Minibinder substitutions against a Streptomyces ASCH domain-containing protein

The target was an ASCH domain-containing protein from Streptomyces.

Target sequence: MRTLELGTPGSLRDRLSALVLAGTKTATATLLAEYAEEEEALETPGEVLALLDSHGTVLAELRVTAVTTVPFGEVPWSFAEAEGEGYTDVAHWRRVHADYWQDSEGRVVTDDTPVVCLHFTRATPASD

Starting binder sequence: VRLSDDEFKLFRNEFDEAFIYLEEAAGENPERKRRLYRAYKEFRRLLRRLGGKDRVRFDPAPQ

Co-folded model of the target and the binder:
């Protein structure tokens, strides 16, 4: 079972993970080039991922529902909305992601850059 | 060299804790934060190659 760790550890990961647990965040984006660099296959529909908190504890299991690869300039609003992070429109989503990948990873992102759009739901309801 | 699952988890958890402290210490200095994030990403890539099958996603959020 592969893990899913959102953002950097600390407040960012805690916020993003809380959105997933609330059902607000059902998607995440990764550059296709990162899969090759990490020698890792894309996720597949039906695959279960372990969502980790900032301390390495499993918060939930997520089932992958769809995996698509699209050019950065063609990422649709429906995906940006599914990320559940408060984007106002797709231009907002593109600006934040281009800035993030340039600032944190030194990557130049263009409209043609392939982006892997991962969709998921909670696989097993939390036991109360 | 390959890490055991326990060794992988130990290194991941200890470095993540250090990252949390280092990010706080960097404050609002954008160059220190950029260097820290770059180093974190590269360390996690190396760690994955040595023992993990864990997938790391770095998702930005609006600030």
């Amino acid at each position: 079972m592969r893990t899913l760790e959102l953002g950097t550890p600390g407040s960012l990961r805690d916020r993003l993970s809380a959105l997933v647990l609330a059902g607000t965040k059902t998607a995440t984006a990764t550059l296709l080039a990162e899969y090759a660099e990490e020698e890792e296959a894309l996720e597949t529909p039906g695959e279960v991922l372990a969502l980790l908190d900032s301390h390495g504890t499993v918060l939930a299991e997520l089932r992958v529902t769809a995996v698509t690869t699209v050019p950065f300039g063609e990422v649709p609003w429906s995906f940006a909305e599914a990320e559940g992070e408060g984007y106002t429109d797709v231009a907002h989503w593109r600006r934040v992601h281009a800035d993030y990948w340039q600032d944190s990873e030194g990557r130049v992102v263009t409209d043609d850059t392939p982006v892997v759009c991962l969709h998921f739901t909670r696989a097993t309801p939390a036991s109360d | 060299v390959r890490l055991s699952d326990d060794e992988f988890k130990l290194f991941r958890n200890e470095f993540d804790e250090a990252f949390i402290y280092l990010e706080e210490a960097a404050g609002e200095n954008p160059e220190r934060k950029r260097r820290l994030y770059r180093a974190y990403k590269e360390f996690r890539r190396l760690l994955r190659r040595l023992g993990g099958k864990d997938r790391v996603r770095f998702d930005p959020a609006p600030q």

All structures and outcomes came from comparing computed models of the complex, and none was measured.

Design 1 combined R57H and D59Q, and predicted binding was essentially unchanged from the starting binder, which remained the reference. On the binder's strand, H57 kept the backbone hydrogen bonds to target E5 and G7 but lost the salt bridge to target E43. In the following loop, Q59 still hydrogen-bonded to target T28 but gave up the salt bridge to target K25.

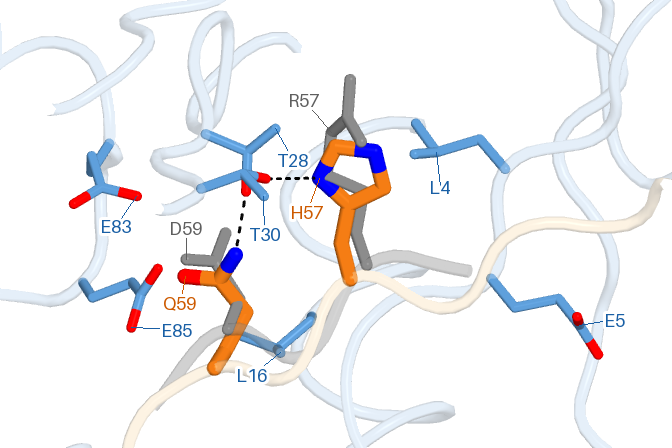
R57H and D59Q near target L4, T28 and T30, with old side chains gray, new ones orange and target residues blue. The close-ups each come from a single predicted structure, whose polar contacts are dashed; the description keeps to bonds found in a majority of the models.

Design 2, with helix substitutions R12N and R38H, came out behind in the prediction. Both arginines had only grazed the target, and the variant could not be placed reliably, so the contacts offered no explanation.

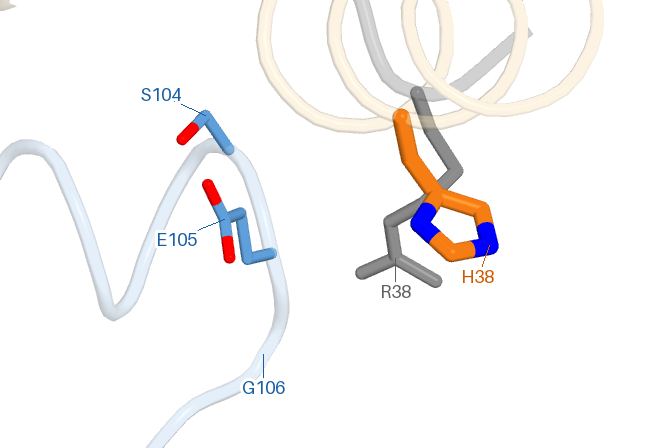
R38H beside target S104, E105 and G106.

In design 3, D16N and R57H were predicted to be tolerated. Neutralizing position 16 in the first helix removed both a salt bridge to target R13 and a like-charge approach to target E5, effects that may have cancelled. H57 hydrogen-bonded to target E43 in place of the salt bridge.

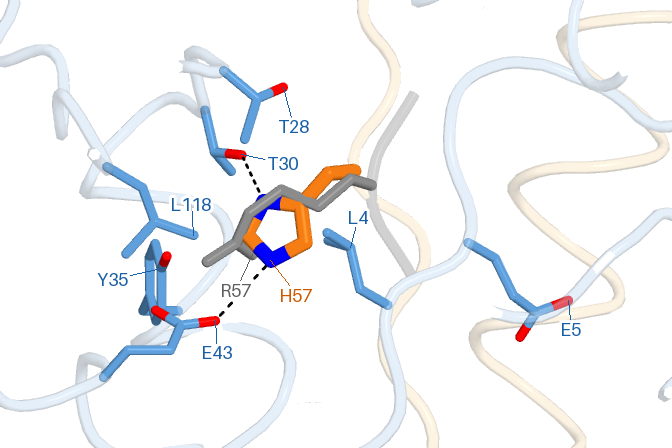
R57H among target L4, T30, Y35 and E43.

Design 4 carried R45K and P60V and left predicted affinity about level. In the second helix, R45 had formed salt bridges with target E34, E37, E38 and E105, whereas lysine bridged only to E37, suggesting that the full network was dispensable. V60 stayed against target V96 and Y100.

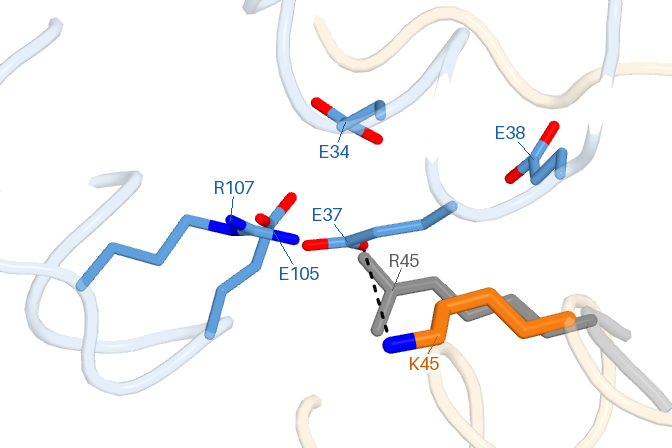
R45K with target E34, E37, E38 and E105.

Design 5 paired Y40I with P60V, and predicted affinity decreased. Binder Y40 had rested against target P9, and the variant had no dependable binding mode. Since P60V had been tolerated in design 4, losing the tyrosine was the likelier cause.

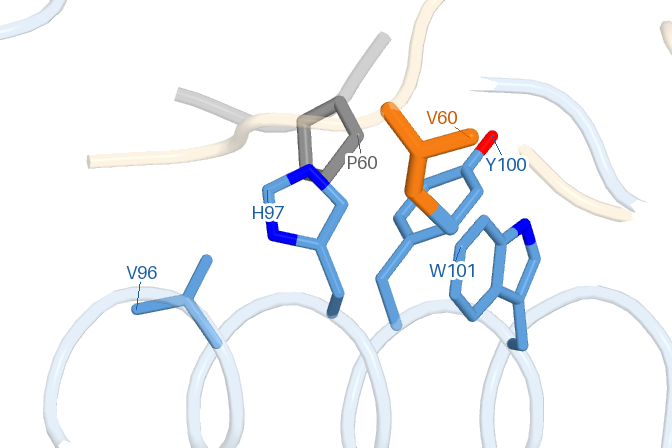
P60V near target V96, H97, Y100 and W101.

Design 6 introduced N13D, R48K and R57W, with little change in predicted binding. D13 remained peripheral, and the salt bridge from position 48 moved from target E38 to E40. W57 lay against target T30 and Y35 but lacked the arginine's backbone pairing and polar contacts.

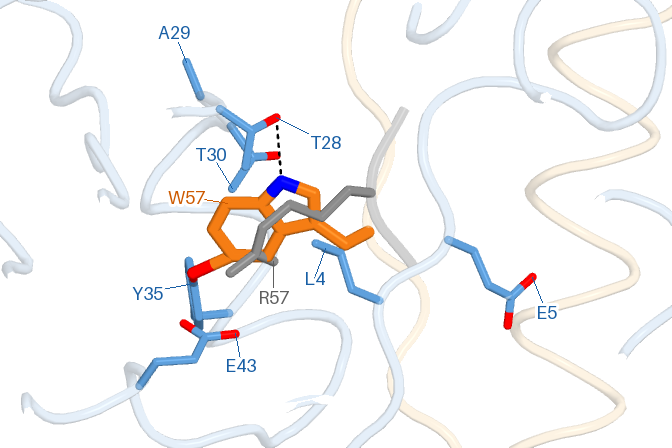
R57W among target L4, T28, T30 and Y35.

Design 7, E23R with K53H, came out even with the reference in the prediction. Neither position made more than a glancing contact with the target before or after.

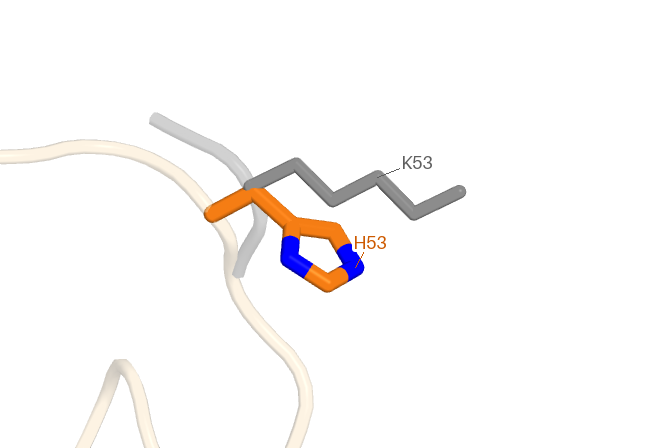
K53H, with no target residue close enough to be drawn.

Design 8 combined N13D, D16N and A61E, which were predicted to be tolerated. N16 traded the salt bridge with target R13 for a hydrogen bond to the backbone of target S54, and E61 met target L12 and formed a salt bridge with target R15. These new contacts brought no net benefit.

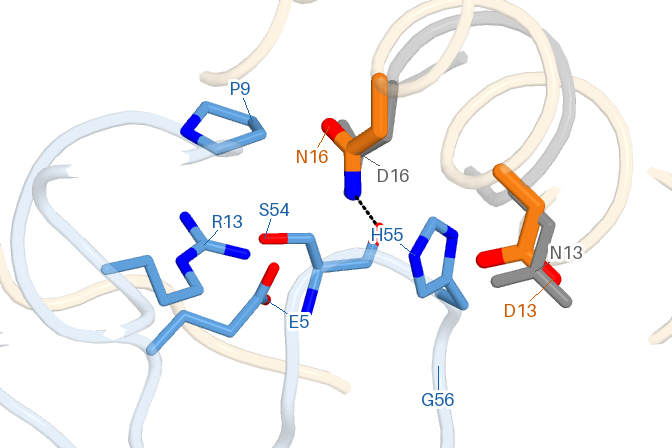
D16N and N13D near target P9, R13, S54 and H55.

With D16N, R57W and F58D in design 9, predicted affinity increased, and this became the reference. W57 settled into a largely nonpolar pocket formed by target L4, T28, A29, T30, E43, V116 and L118, keeping the backbone pairing with target E5 and G7. Where F58 had leaned on target G7, T8 and Y100, D58 paired with the backbone of target A29 and hydrogen-bonded to target T30 and W101. Binder Y40 also gained a hydrogen bond to target R13. D16N and R57W had each appeared in neutral designs, so the smaller, polar D58 may have helped the tryptophan seat, although it was never tested alone.

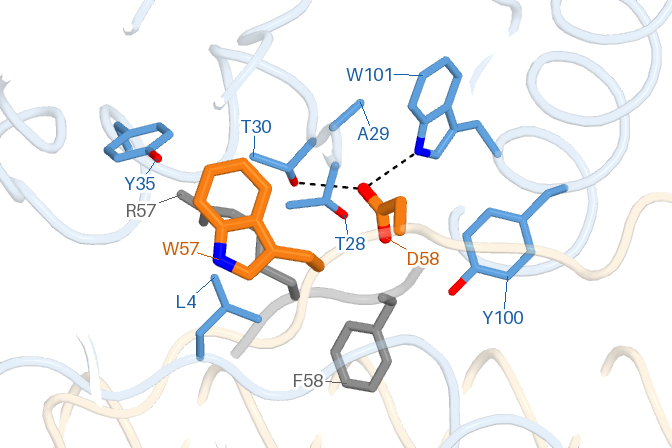
R57W and F58D with target L4, A29, T30, Y100 and W101.

Design 10 added F19Y, I20Y and P62E, and predicted binding was greatly reduced. Y19 kept its contacts, but Y20 exchanged target P9 for H55, and E62 left target E85 and Y87 for H92. A carboxylate probably suited the neighborhood of target E85 poorly, though the bulk of Y20 could also have contributed.

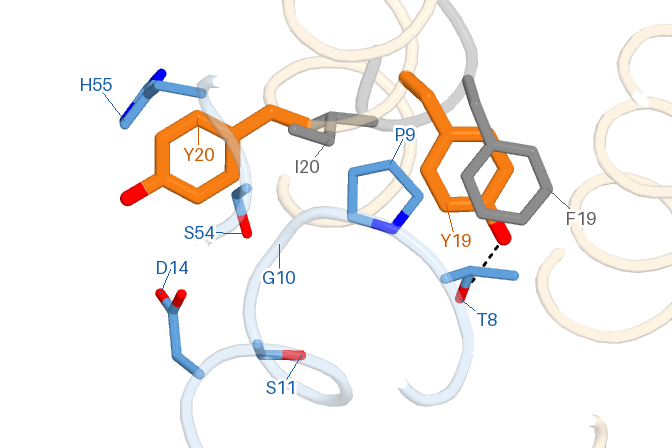
I20Y and F19Y near target T8, P9, G10 and H55.

In design 11, Y40F and P60T were predicted to be strongly damaging. Lacking the hydroxyl, F40 lost the hydrogen bond to target R13, and it no longer touched target T8. P60 had nestled against target V96, H97 and Y100, whereas the more polar threonine made no lasting contact. Either loss could have been responsible.

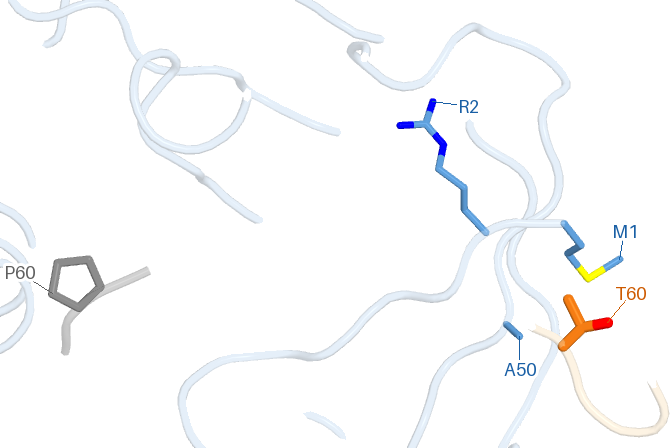
P60T with target M1, R2 and A50, the old binder overlaid on the new pose.

Design 12, carrying R34H, Y40I and W57T, fell far behind in the prediction. No reliable placement emerged. The replaced residues had supplied a salt bridge to target D103, the hydrogen bond to target R13 and the pocket-filling ring, for which threonine was presumably too small a substitute.

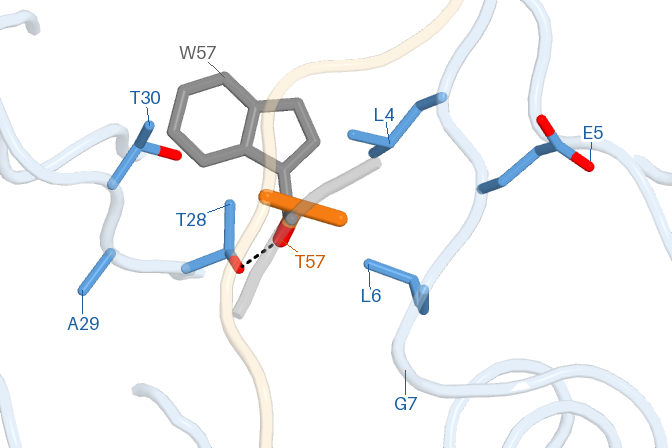
W57T among target L4, E5, T28, A29 and T30.

Design 13 brought in Y37T and P62I. Predicted binding improved greatly, making it the new reference. In the second helix, Y37 had touched target T8 and S104, while the smaller threonine sat against target Y100. I62 kept the proline's contacts with target E85 and Y87. Binder R48 gained a salt bridge to target E40, and binder D58 a backbone hydrogen bond to target H97. The binder may have seated more closely overall, but neither substitution was isolated.

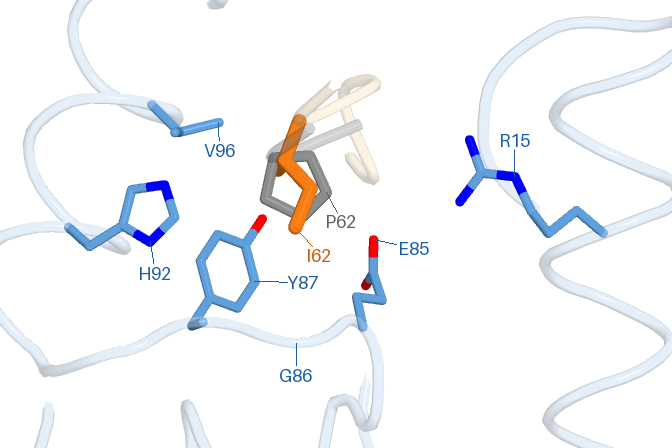
P62I beside target E85, G86 and Y87.

With P30R and D59N in design 14, predicted affinity decreased sharply. Position 30 had no stable contact in either form. D59 had touched target L16, formed a salt bridge with target K25 and hydrogen-bonded to target T28. N59 instead lay at target L4 and E5, suggesting that the segment slipped out of register without its charge.

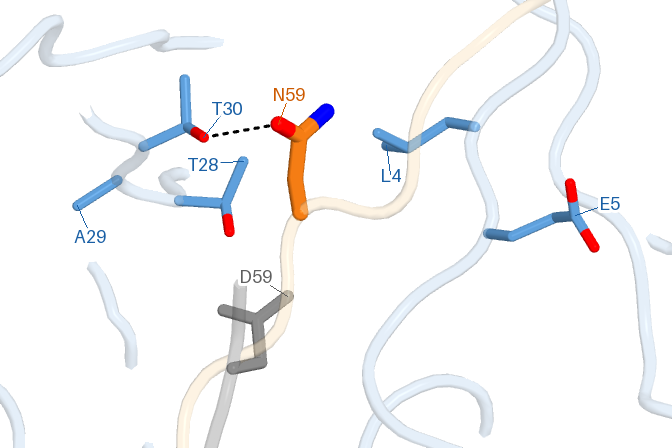
D59N near target L4, E5 and T28, the old binder overlaid on the new pose.

Design 15 combined E23L, D54S and D59N and came out far behind in the prediction. L23 made no lasting contact, and S54 hydrogen-bonded to target T3 and E5. N59 stayed by target L16 and T28 and gained a hydrogen bond to target E85, which apparently did not replace the salt bridge to target K25.

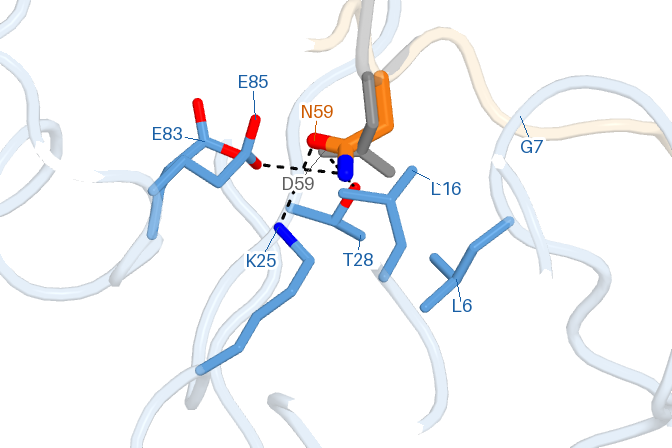
D59N among target L16, K25, T28 and E85.

Design 16 contained I20A, R48K and D54S, and predicted binding was reduced. Alanine no longer reached target G10, and K48 kept the salt bridge to target E40 but lost the one to E38. These losses may have outweighed the new hydrogen bond from binder S54 to target E5.

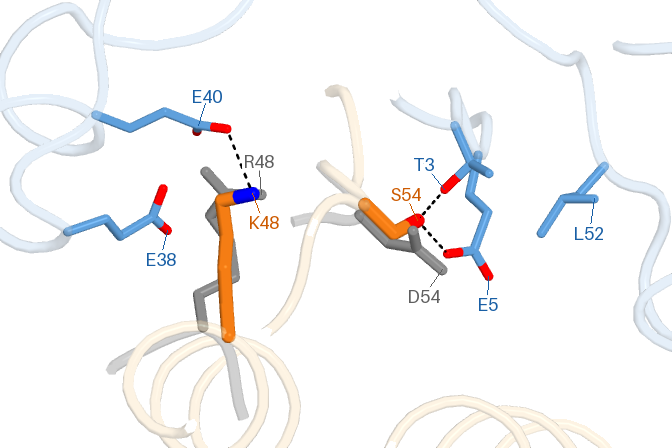
D54S and R48K near target T3, E5, E38 and E40.

In design 17, I20A, R48K and D59N were predicted to be severely damaging. A20 barely reached target P9 and G10, K48 formed no salt bridge, and N59 kept only faint contacts. The drop exceeded that of design 16, which shared the first two substitutions, again pointing to position 59.

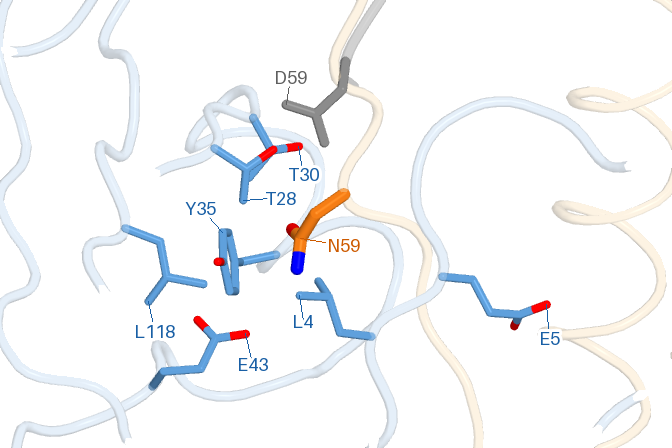
D59N with target L4, E5, T28 and T30, the old binder overlaid on the new pose.

Design 18 introduced R44H, R55V and D59L, with a large decrease in predicted affinity. H44 made a hydrogen bond to target E5 in place of a salt bridge. V55 lost the backbone pairing with target E5 and the contacts with target Y35 and E38, and L59 left target K25 and T28 for Y100. Each substitution removed a charge pair, so all may have contributed.

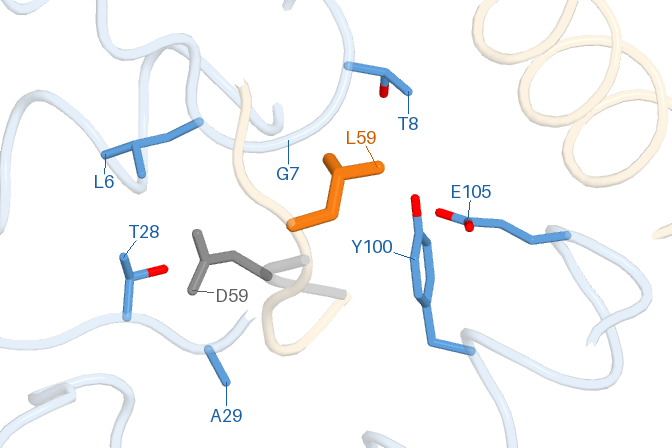
D59L near target T28, A29 and Y100.

Design 19 paired E23L with D59N, and predicted binding was much reduced. The binder shifted, with N59 taking up the backbone pairing to target E5 and G7 that W57 made in the reference. Position 23 remained peripheral, so losing the aspartate was the most plausible cause.

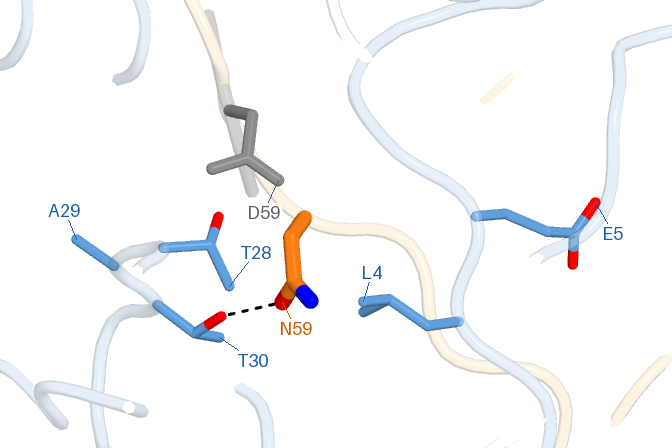
D59N beside target L4, E5 and T30, the old binder overlaid on the new pose.

The best overall was design 13, which carried D16N, Y37T, R57W, F58D and P62I and came out far ahead of the starting binder in the prediction, with a confidently modelled interface.

Final binder sequence: VRLSDDEFKLFRNEFNEAFIYLEEAAGENPERKRRLTRAYKEFRRLLRRLGGKDRVWDDPAIQ

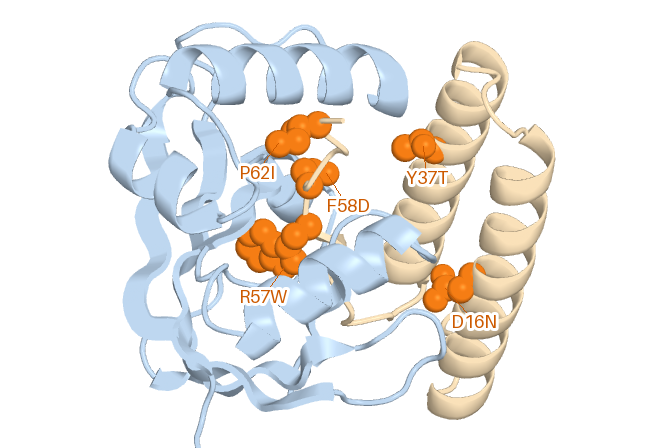
The final complex, with the target pale blue, the binder pale orange and side chains that differ from the start as orange spheres.

The predictions favored a binder whose strand paired with the backbone of target E5 and G7, with a large aromatic at 57 in the pocket around target L4 and L118, together with an aspartate at 58 bonding to target T30 and W101. With that arrangement in place, they favored a negative charge at 59 facing target K25. Every later design that removed it fell far behind, although glutamine had been tolerated in the starting background.

Around this core, the favored binder had nonpolar residues at 60 and 62 against target Y100 and Y87, hydrophobic residues at 19 and 20 over target P9, a small threonine at 37 and a tyrosine at 40 reaching target R13. Basic residues at 41, 44, 45, 48 and 55 faced the target's glutamates. Judging from combined substitutions, the changes to avoid were neutralizing D59, replacing Y40, shrinking W57, resizing I20, removing the arginines at 44 and 55, and placing polar or acidic side chains at 60 or 62.